Engineer: The target is an HPt domain-containing protein from Nereida, and the binder is a nanobody, each numbered sequentially along its chain.

Target sequence: MIDWAQVRALQSDVGDEIFDEVVKIFDIETRGLIGALEGSTTDAERSKIAHGIRGSAVNFGMSDVVEAAKQIEQQPENVAHVATLRQAYDSTIDVFLTNLGAKRLNQEFG

Starting nanobody: QVQLVESGGGLVQPGRSLRLSCAASGYDIEFKPMAWYRQAPGKQRELVASITWKDKQGYADSVKGRFTISRDNGKNTVYLQMNSLKPEDTAVYYCNVVGEPYWGQGTQVTVSS

Here is the predicted structure of the unmutated complex.
Amino acid sequence: MIDWAQVRALQSDVGDEIFDEVVKIFDIETRGLIGALEGSTTDAERSKIAHGIRGSAVNFGMSDVVEAAKQIEQQPENVAHVATLRQAYDSTIDVFLTNLGAKRLNQEFG
Amino acid sequence: QVQLVESGGGLVQPGRSLRLSCAASGYDIEFKPMAWYRQAPGKQRELVASITWKDKQGYADSVKGRFTISRDNGKNTVYLQMNSLKPEDTAVYYCNVVGEPYWGQGTQVTVSS
Repeated sequence: MIDWAQVRALQSDVGDEIFDEVVKIFDIETRGLIGALEGSTTDAERSKIAHGIRGSAVNFGMSDVVEAAKQIEQQPENVAHVATLRQAYDSTIDVFLTNLGAKRLNQEFG
Repeated sequence: QVQLVESGGGLVQPGRSLRLSCAASGYDIEFKPMAWYRQAPGKQRELVASITWKDKQGYADSVKGRFTISRDNGKNTVYLQMNSLKPEDTAVYYCNVVGEPYWGQGTQVTVSS
């Protein structure tokens, strides 16, 4: 689930040209952090990393990613939640990028 | 609460160096992507440099080889080392947690003979 009103608010704040770069940086960072979660060995580390991912995902309107990261924060000892977050992110980022491209094309016809 | 304070700007001659600092408070920058942006009067804001949580760096083509972004999580601070400054680097420089809507007042860099 993507809150496109939140996404448009973020896009307006950073500017259209910068927004594409911001999305790329977010994607690189989030994939790296999920990888760090998958290799993590302590509850404290998992909770901290998940907290960072949740904060960023809120700004990008990614409610399923927010919820999956929240599960890790609440139960960092349950490493199965990391797989849940990976699946939520992979699904959500594909939808996000596909729909972002379509919305950009519609805006550019103005 | 969340504040990002840029400093280190100034008036310098072409070819000189400056080091910008971005001190974060009320917010831990560990596990967050950080970036420096700049905006000259009458121009669009542009991304200058970025750094991921694992210190992977990115640069605009116009500054590659001259500028270096770094971070010190212990000081909750991000830096931009700017070498070989040119008049076209003149702008207000801002730091930001990538994807977050918080912008400080920035720090002015002016490169003029």

Analyst: Everything said here about structure and binding is computed: the rankings come from scoring predicted complexes, not from a laboratory measurement.

Engineer: The first design carries E30F and F31W, neighbours in CDR1. How does it do?

Analyst: It ranks worse than the parent sequence, so neither substitution is kept. In the parent, binder Glu30 forms a salt bridge with target Lys48, and binder Phe31 packs against target Leu33, Lys48 and Ile49. Trp31 keeps all three of those contacts, but Phe30 has no steady contact with the target. The likely cost is the lost charge pairing, since Phe cannot offer Lys48 a negative charge, though the two changes are not tested apart.

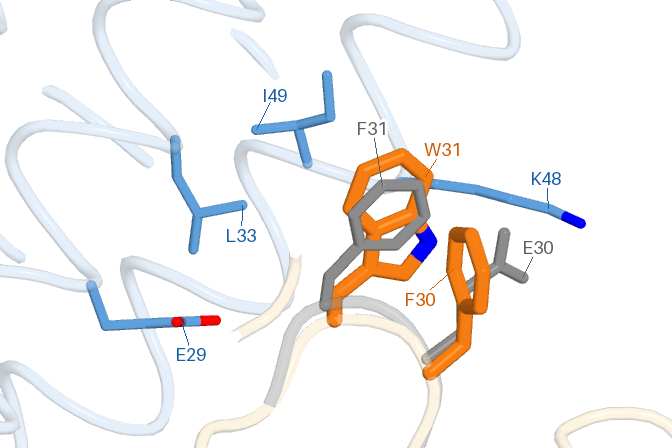
Close-up of E30F and F31W with target Glu29, Leu33, Lys48 and Ile49; the old side chains are gray, the new ones orange and the target's residues blue. In every panel, a dashed line is a polar contact in that particular model; the text follows the consensus of the predictions, so the two can differ.

Engineer: Next, four substitutions together: P33N in CDR1, T52R and W53F in CDR2, and G99S in CDR3. What is the prediction?

Analyst: Much weaker binding is predicted, and the parent sequence stands. There, binder Pro33 packs on target Ile25 and Glu29. Trp53 lies across target Glu29, Gly32, Leu33 and Ala36, and its backbone hydrogen-bonds to Glu29. Thr52 and Gly99 make only light contact. The model cannot place the new design reliably on the target, so there are no new contacts to compare, and the result cannot be pinned on any one of the four.

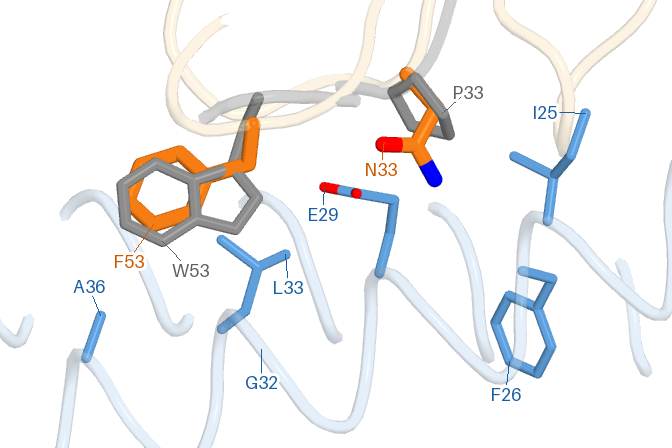
Close-up of P33N and W53F with target Ile25, Phe26, Glu29, Gly32, Leu33 and Ala36.

Engineer: Now F31Y in CDR1 with G99Y, E100D and P101H in CDR3. Do the larger CDR3 side chains help?

Analyst: No, this design underperforms the parent sequence in silico and is set aside, even though it gains contacts. Tyr99 packs on target Leu10, Phe26, Ser56 and Phe60, with hydrogen bonds to Ser56 and, through its own backbone, to Asn59. His101 reaches target Ala9 and Leu10, Tyr31 keeps the contacts of Phe31, and Asp100 still touches the target only lightly. Elsewhere, binder Lys32 loses its hold on target Gly52, and Ser50 loses Ile25. Perhaps the bulk added in CDR3 disturbs the fit of the other loops, but the four changes are not separated.

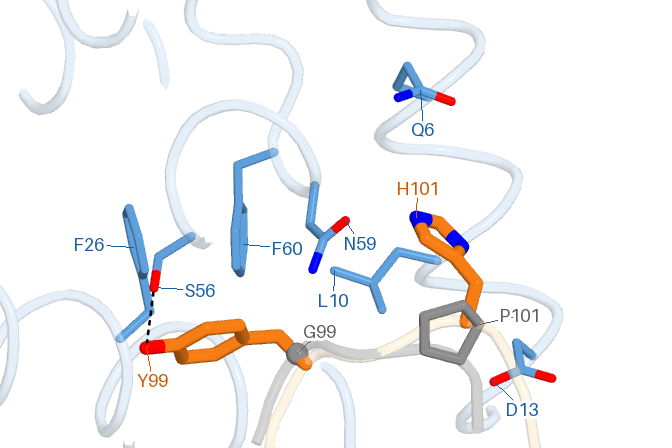
Close-up of G99Y and P101H with target Gln6, Leu10, Asp13, Phe26, Ser56, Asn59 and Phe60.

Engineer: What about D28F, F31I and K32M in CDR1, joined by V98T in CDR3?

Analyst: This one ranks far worse, and none of it carries forward. In the parent, the Lys32 side chain hydrogen-bonds to target Ser56 and to the backbone of Gly52. Phe31 packs on Leu33, Lys48 and Ile49, Val98 packs on Val22 and Ile25, and Asp28 sits loosely near Lys48. No dependable placement is predicted for the new design. Met32 cannot replace the charge of lysine, and Thr98 is more polar than valine, but how much either matters here is unresolved.

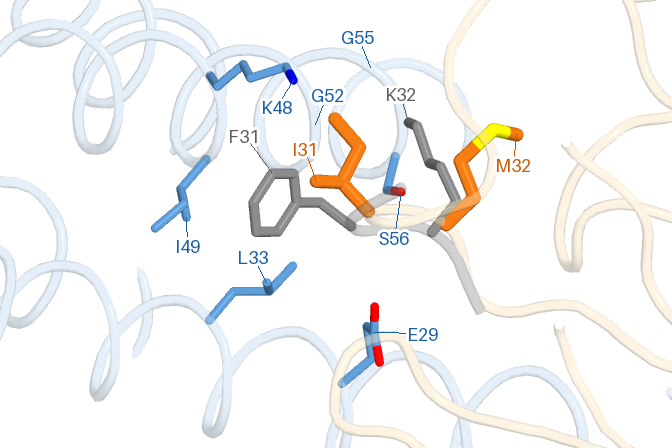
Close-up of F31I and K32M, laid onto the earlier design's pose, with target Glu29, Leu33, Lys48, Ile49, Gly52, Gly55 and Ser56.

Engineer: A single substitution, then: D28R, in CDR1. Does reversing that charge matter?

Analyst: It does; binding is predicted to weaken, so Asp28 stays. Asp28 only grazes target Lys48 in the parent, while Arg28 has no steady contact at all. The neighbouring salt bridge from binder Glu30 to Lys48 also disappears, as does the packing of Lys32 on Gly52. A plausible reason is repulsion, because arginine brings a positive charge close to a positively charged lysine.

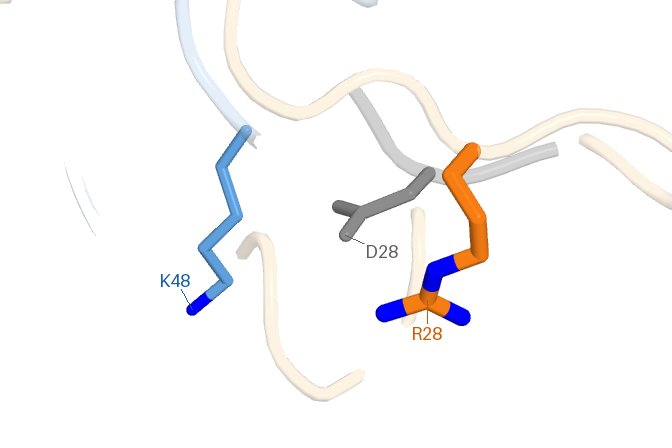
Close-up of D28R with target Lys48.

Engineer: And F31P alone, in the middle of CDR1?

Analyst: The predicted loss is large, and the parent sequence is unchanged. Phe31 packs on target Leu33, Lys48 and Ile49, whereas Pro31 packs only on Gly52. The effect spreads: binder Trp53 shifts away from Glu29 and Gly32 towards Ile49, and Val98 loses Val22, while Thr52 picks up Glu29. The simplest inference is that proline is too small to fill the space of the aromatic ring.

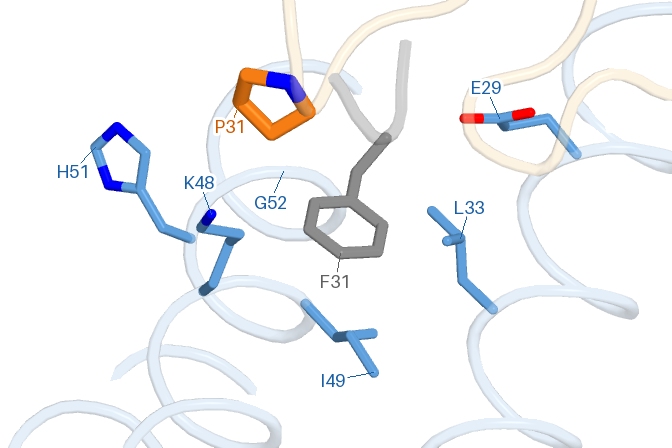
Close-up of F31P with target Glu29, Leu33, Lys48, Ile49, His51 and Gly52.

Engineer: Back to CDR3, with G99L by itself. Gly99 lies near greasy target residues, so could leucine gain something?

Analyst: Leucine fares far worse in the ranking, and Gly99 remains. The glycine lightly touches target Leu10, Val22, Asn59 and Phe60. With Leu99 the model finds no trustworthy arrangement of the complex, so the contacts cannot show what went wrong. One possibility is that there is little spare room for a side chain here.

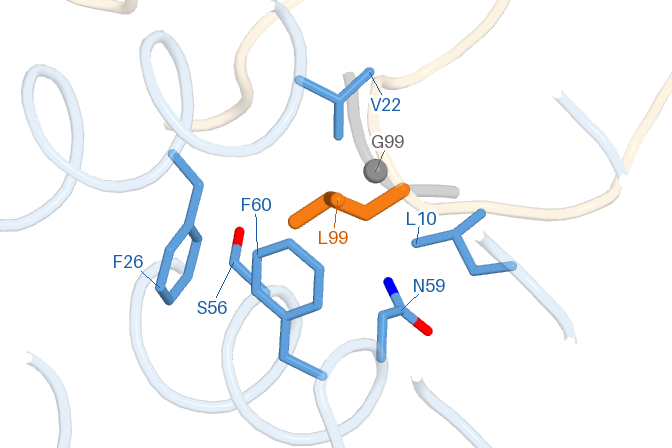
Close-up of G99L with target Leu10, Val22, Phe26, Ser56, Asn59 and Phe60.

Engineer: Suppose G99L is paired with E100N, its CDR3 neighbour?

Analyst: The pair is also predicted to bind much more weakly than the parent sequence, and is not kept. This time the pose is clear: Leu99 packs on target Leu10, Val14, Phe19 and Val22, and its backbone hydrogen-bonds to Asn59. Asn100 makes only slight contact, as Glu100 did. Meanwhile Lys32 loses its hydrogen bond to the Gly52 backbone, Leu47 loses Glu21 and Ser50 loses Ile25. More greasy contact at position 99 evidently does not guarantee a better score, perhaps because the added bulk costs contacts elsewhere.

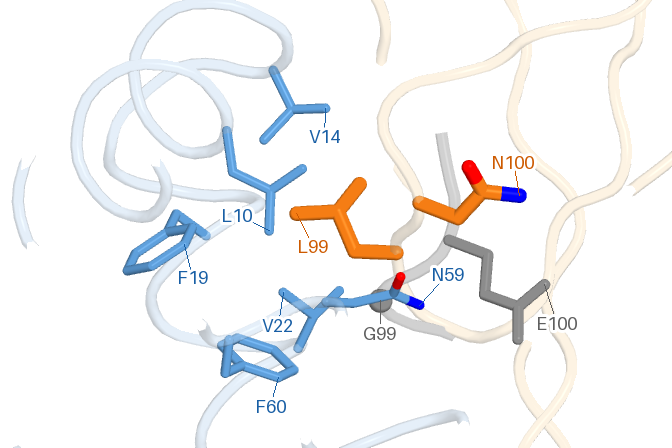
Close-up of G99L and E100N with target Leu10, Val14, Phe19, Val22, Asn59 and Phe60.

Engineer: Two places along CDR3, P101M is tested alone. What happens?

Analyst: P101M outperforms the parent sequence in silico, so Met101 carries forward. Pro101 only brushes target Asp13 and Asn59, while Met101 packs on Ala9, Leu10 and Asp13. That comes despite the loss of Lys32's contacts with Gly52. The probable gain is the longer, nonpolar side chain, which suits Ala9 and Leu10.

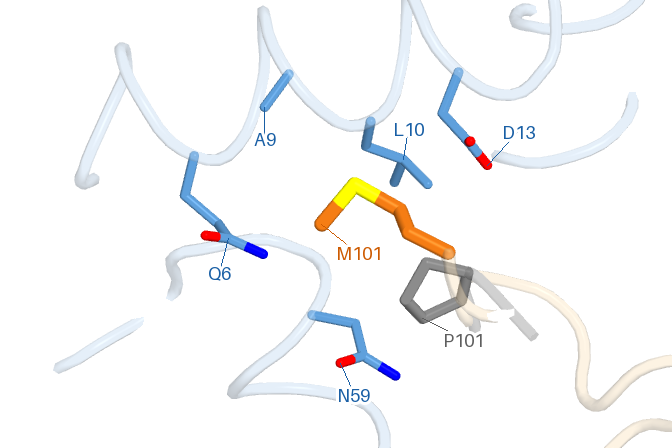
Close-up of P101M with target Gln6, Ala9, Leu10, Asp13 and Asn59.

Engineer: With Met101 in place, G99Q puts a polar side chain at position 99. Is that any better than leucine?

Analyst: Not by this ranking: it falls far below the new parent sequence, and Gly99 is retained. Gln99 does hydrogen-bond to target Ser56 and packs on Ser56, Asn59 and Phe60. In exchange, two framework contacts with target Asp13 go: the hydrogen bond from the Arg45 side chain to its backbone, and the packing of Trp103. Side-chain bulk again looks like the common problem at this position.

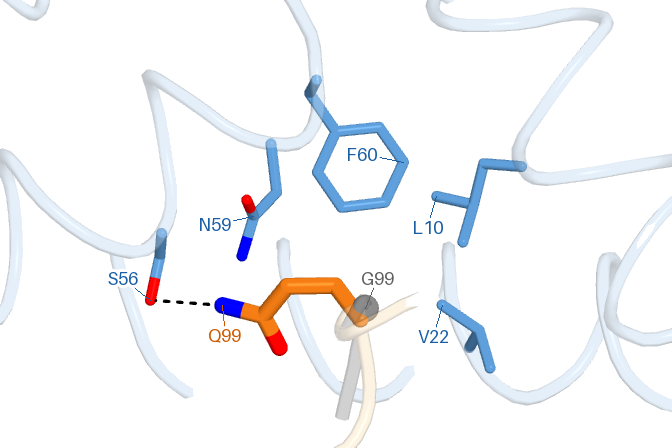
Close-up of G99Q with target Leu10, Val22, Ser56, Asn59 and Phe60.

Engineer: Now CDR2, with W53F and Q57T together. Can phenylalanine stand in for that tryptophan?

Analyst: It can here; the pair is predicted to bind more tightly, and both substitutions join the parent sequence. Phe53 keeps the whole set of contacts Trp53 had: packing on target Glu29, Gly32, Leu33 and Ala36, plus the backbone hydrogen bond to Glu29. Residue 57 has no steady contact before or after, and Ser50 loses its packing on Ile25. The contacts therefore show why the swap is tolerated, but not why it improves the ranking.

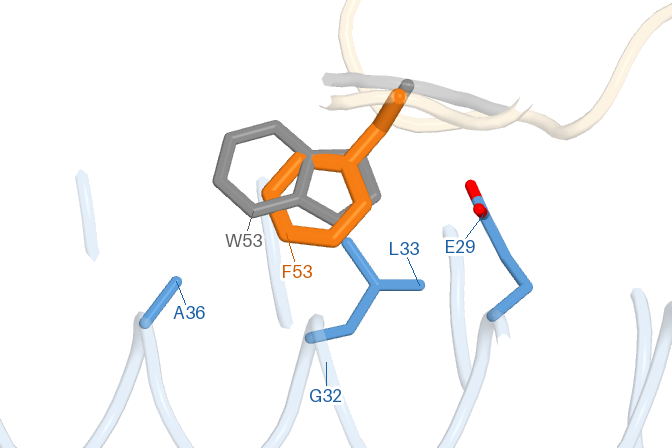
Close-up of W53F with target Glu29, Gly32, Leu33 and Ala36.

Engineer: P33V is a single change in CDR1. Pro33 now packs only on target Glu29, so does valine do more?

Analyst: In contacts, yes; in the ranking, it does far worse, and Pro33 stays. Val33 keeps Glu29 and adds Ile25, which would normally look favourable for a nonpolar side chain. Nothing in the listed contacts explains the drop.

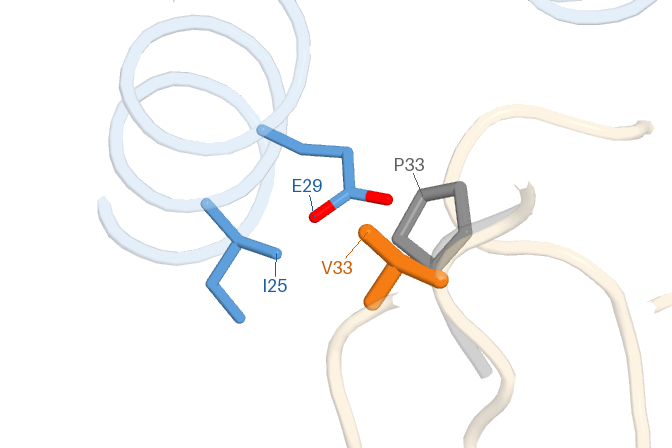
Close-up of P33V with target Ile25 and Glu29.

Engineer: Next, S50Y and Y59I, both in CDR2?

Analyst: The design ranks level with the parent sequence, so it is not adopted. Tyr50 packs on target Ile25, which Ser50 barely reaches, while residue 59 lacks steady contact in either form. One extra contact at this edge of the interface seems to be worth little.

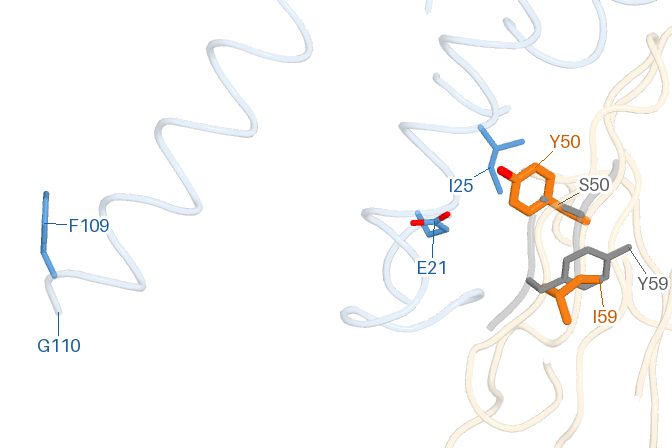
Close-up of S50Y and Y59I with target Glu21, Ile25, Phe109 and Gly110.

Engineer: K32R keeps the positive charge in CDR1. Does the change of shape matter?

Analyst: Yes, it ranks better, and Arg32 is carried forward. Lys32 has by now only light contact with target Glu29, His51 and Gly52; Arg32 packs firmly on Gly52. Ser50 also regains Ile25 and Thr52 packs on Glu29, though Phe53 loses its packing on Glu29 and Gly99 its backbone hydrogen bond to Asn59. Arginine's larger side chain probably helps it settle against Gly52.

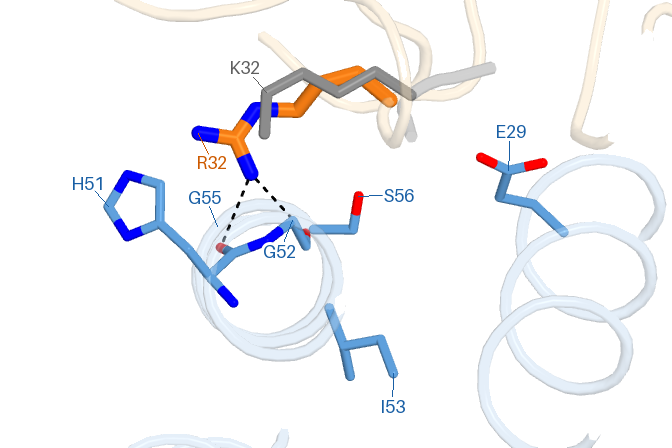
Close-up of K32R with target Glu29, His51, Gly52, Ile53, Gly55 and Ser56.

Engineer: Four at once again: P33A in CDR1, T52L and K54N in CDR2, and E100A in CDR3. What is the verdict?

Analyst: Together they are predicted to strengthen binding, and all four enter the parent sequence. Ala33 still packs on target Glu29 and adds a hydrogen bond to it from its own backbone. Leu52 packs on Glu29 as Thr52 did, and Phe53 recovers its packing there. Ala100 touches Asp13 and Asn59 as lightly as Glu100, residue 54 has no steady contact either way, and Ser50 loses Ile25. The new backbone bond is a reasonable candidate for the gain, but no single change can be credited.

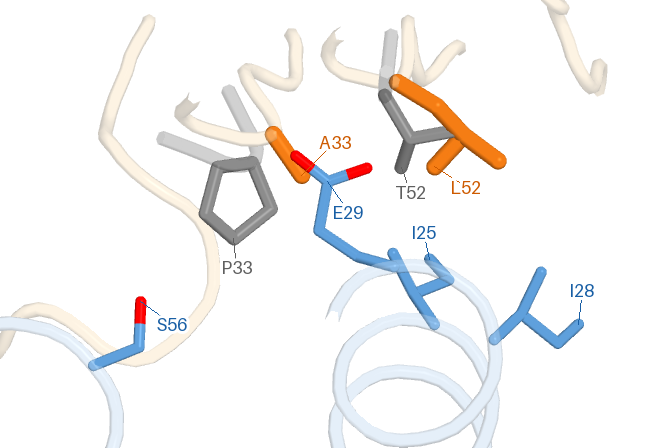
Close-up of P33A and T52L with target Ile25, Ile28, Glu29 and Ser56.

Engineer: F31P comes round again, now in this changed background. Is the proline better tolerated?

Analyst: It still ranks worse than its parent sequence, so Phe31 stays. Pro31 holds on to target Leu33 and Lys48 this time but loses Ile49, and binder Glu30 adds packing on Lys48. The same inference fits as before: proline cannot supply the aromatic surface of phenylalanine.

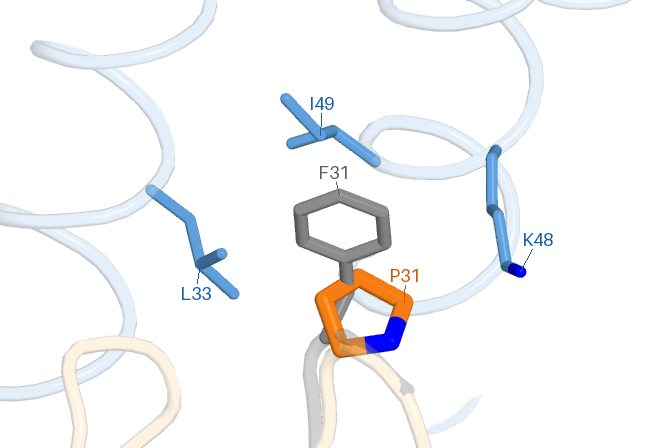
Close-up of F31P with target Leu33, Lys48 and Ile49.

Engineer: Consider F31Y in CDR1 with S50N, L52Y and F53H in CDR2. Does a more polar set hold up?

Analyst: It comes out about even with the parent sequence, and is not carried forward. Tyr31 keeps the contacts of Phe31, Asn50 packs on target Ile25, and Tyr52 spreads over Ile25, Ile28 and Glu29. His53 retains the backbone hydrogen bond to Glu29 and adds one from its side chain, but gives up Ala36. Gains and losses may roughly cancel.

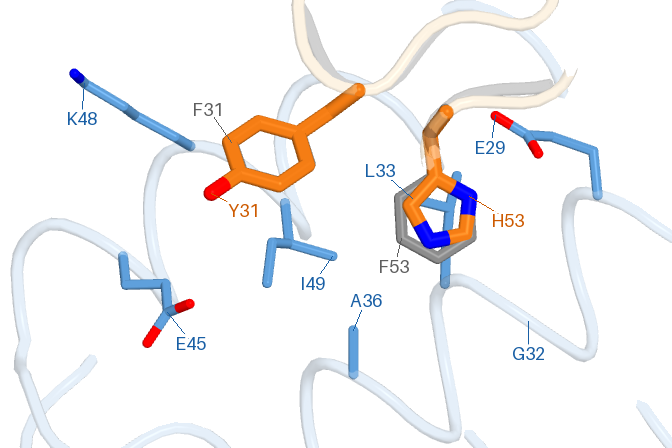
Close-up of F31Y and F53H with target Glu29, Gly32, Leu33, Ala36, Glu45, Lys48 and Ile49.

Engineer: And D28Q, R32Q and A33H in CDR1, with F53I in CDR2?

Analyst: This design is predicted to bind far more weakly, and the parent sequence stays as it is. The parent has Arg32 on target Gly52, Ala33 on Glu29, and Phe53 across Glu29, Gly32, Leu33 and Ala36, with Asp28 lightly touching Lys48. The model offers no settled pose for the replacement. The set removes two charges and an aromatic ring, any of which could contribute, but the blame cannot be divided.

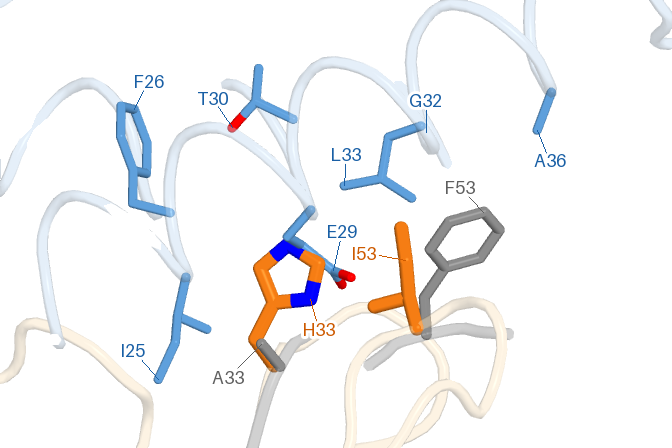
Close-up of A33H and F53I, laid onto the earlier design's pose, with target Ile25, Phe26, Glu29, Thr30, Gly32, Leu33 and Ala36.

Engineer: Which design is best overall, and how does it differ from the start?

Analyst: The best is the parent sequence as it now stands, with K32R, P33A, T52L, W53F, K54N, Q57T, E100A and P101M. It ranks far better than the starting nanobody, and its predicted pose is confident.

Final sequence: QVQLVESGGGLVQPGRSLRLSCAASGYDIEFRAMAWYRQAPGKQRELVASILFNDKTGYADSVKGRFTISRDNGKNTVYLQMNSLKPEDTAVYYCNVVGAMYWGQGTQVTVSS

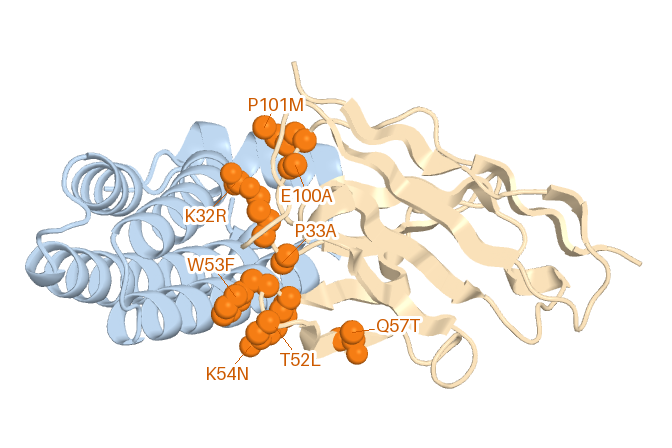
The whole final complex, with the target in pale blue, the binder in pale orange and the side chains that differ from the start as orange spheres.

Engineer: So what does this target want from a binder?

Analyst: In CDR1, the predictions favor a negative charge at 30 to pair with target Lys48, and no positive charge at 28. They favor an aromatic side chain at 31 against Leu33, Lys48 and Ile49: proline loses in both backgrounds, while tyrosine keeps the contacts but appears only in mixed sets. Arginine is the best choice seen at 32, beside Gly52. At 33, alanine sits in a successful set, whereas valine alone does badly for reasons the contacts do not reveal.

In CDR2, position 53 suits an aromatic residue lying over Glu29, Gly32, Leu33 and Ala36. Phenylalanine works there, and histidine holds level within a mixed set. Leucine at 52 is compatible with Glu29, though its own contribution is untested, and changes at 50 bring no clear gain.

In CDR3, glycine at 99 is the firmest lesson: leucine and glutamine each fail badly alone, and the mixed designs with serine or tyrosine there also lose. Extra contacts at that position do not rescue the score. Position 101 rewards a long, nonpolar side chain, with methionine reaching Ala9, Leu10 and Asp13. Val98, packed on Val22 and Ile25, is best left alone, although its only replacement came in a mixed set.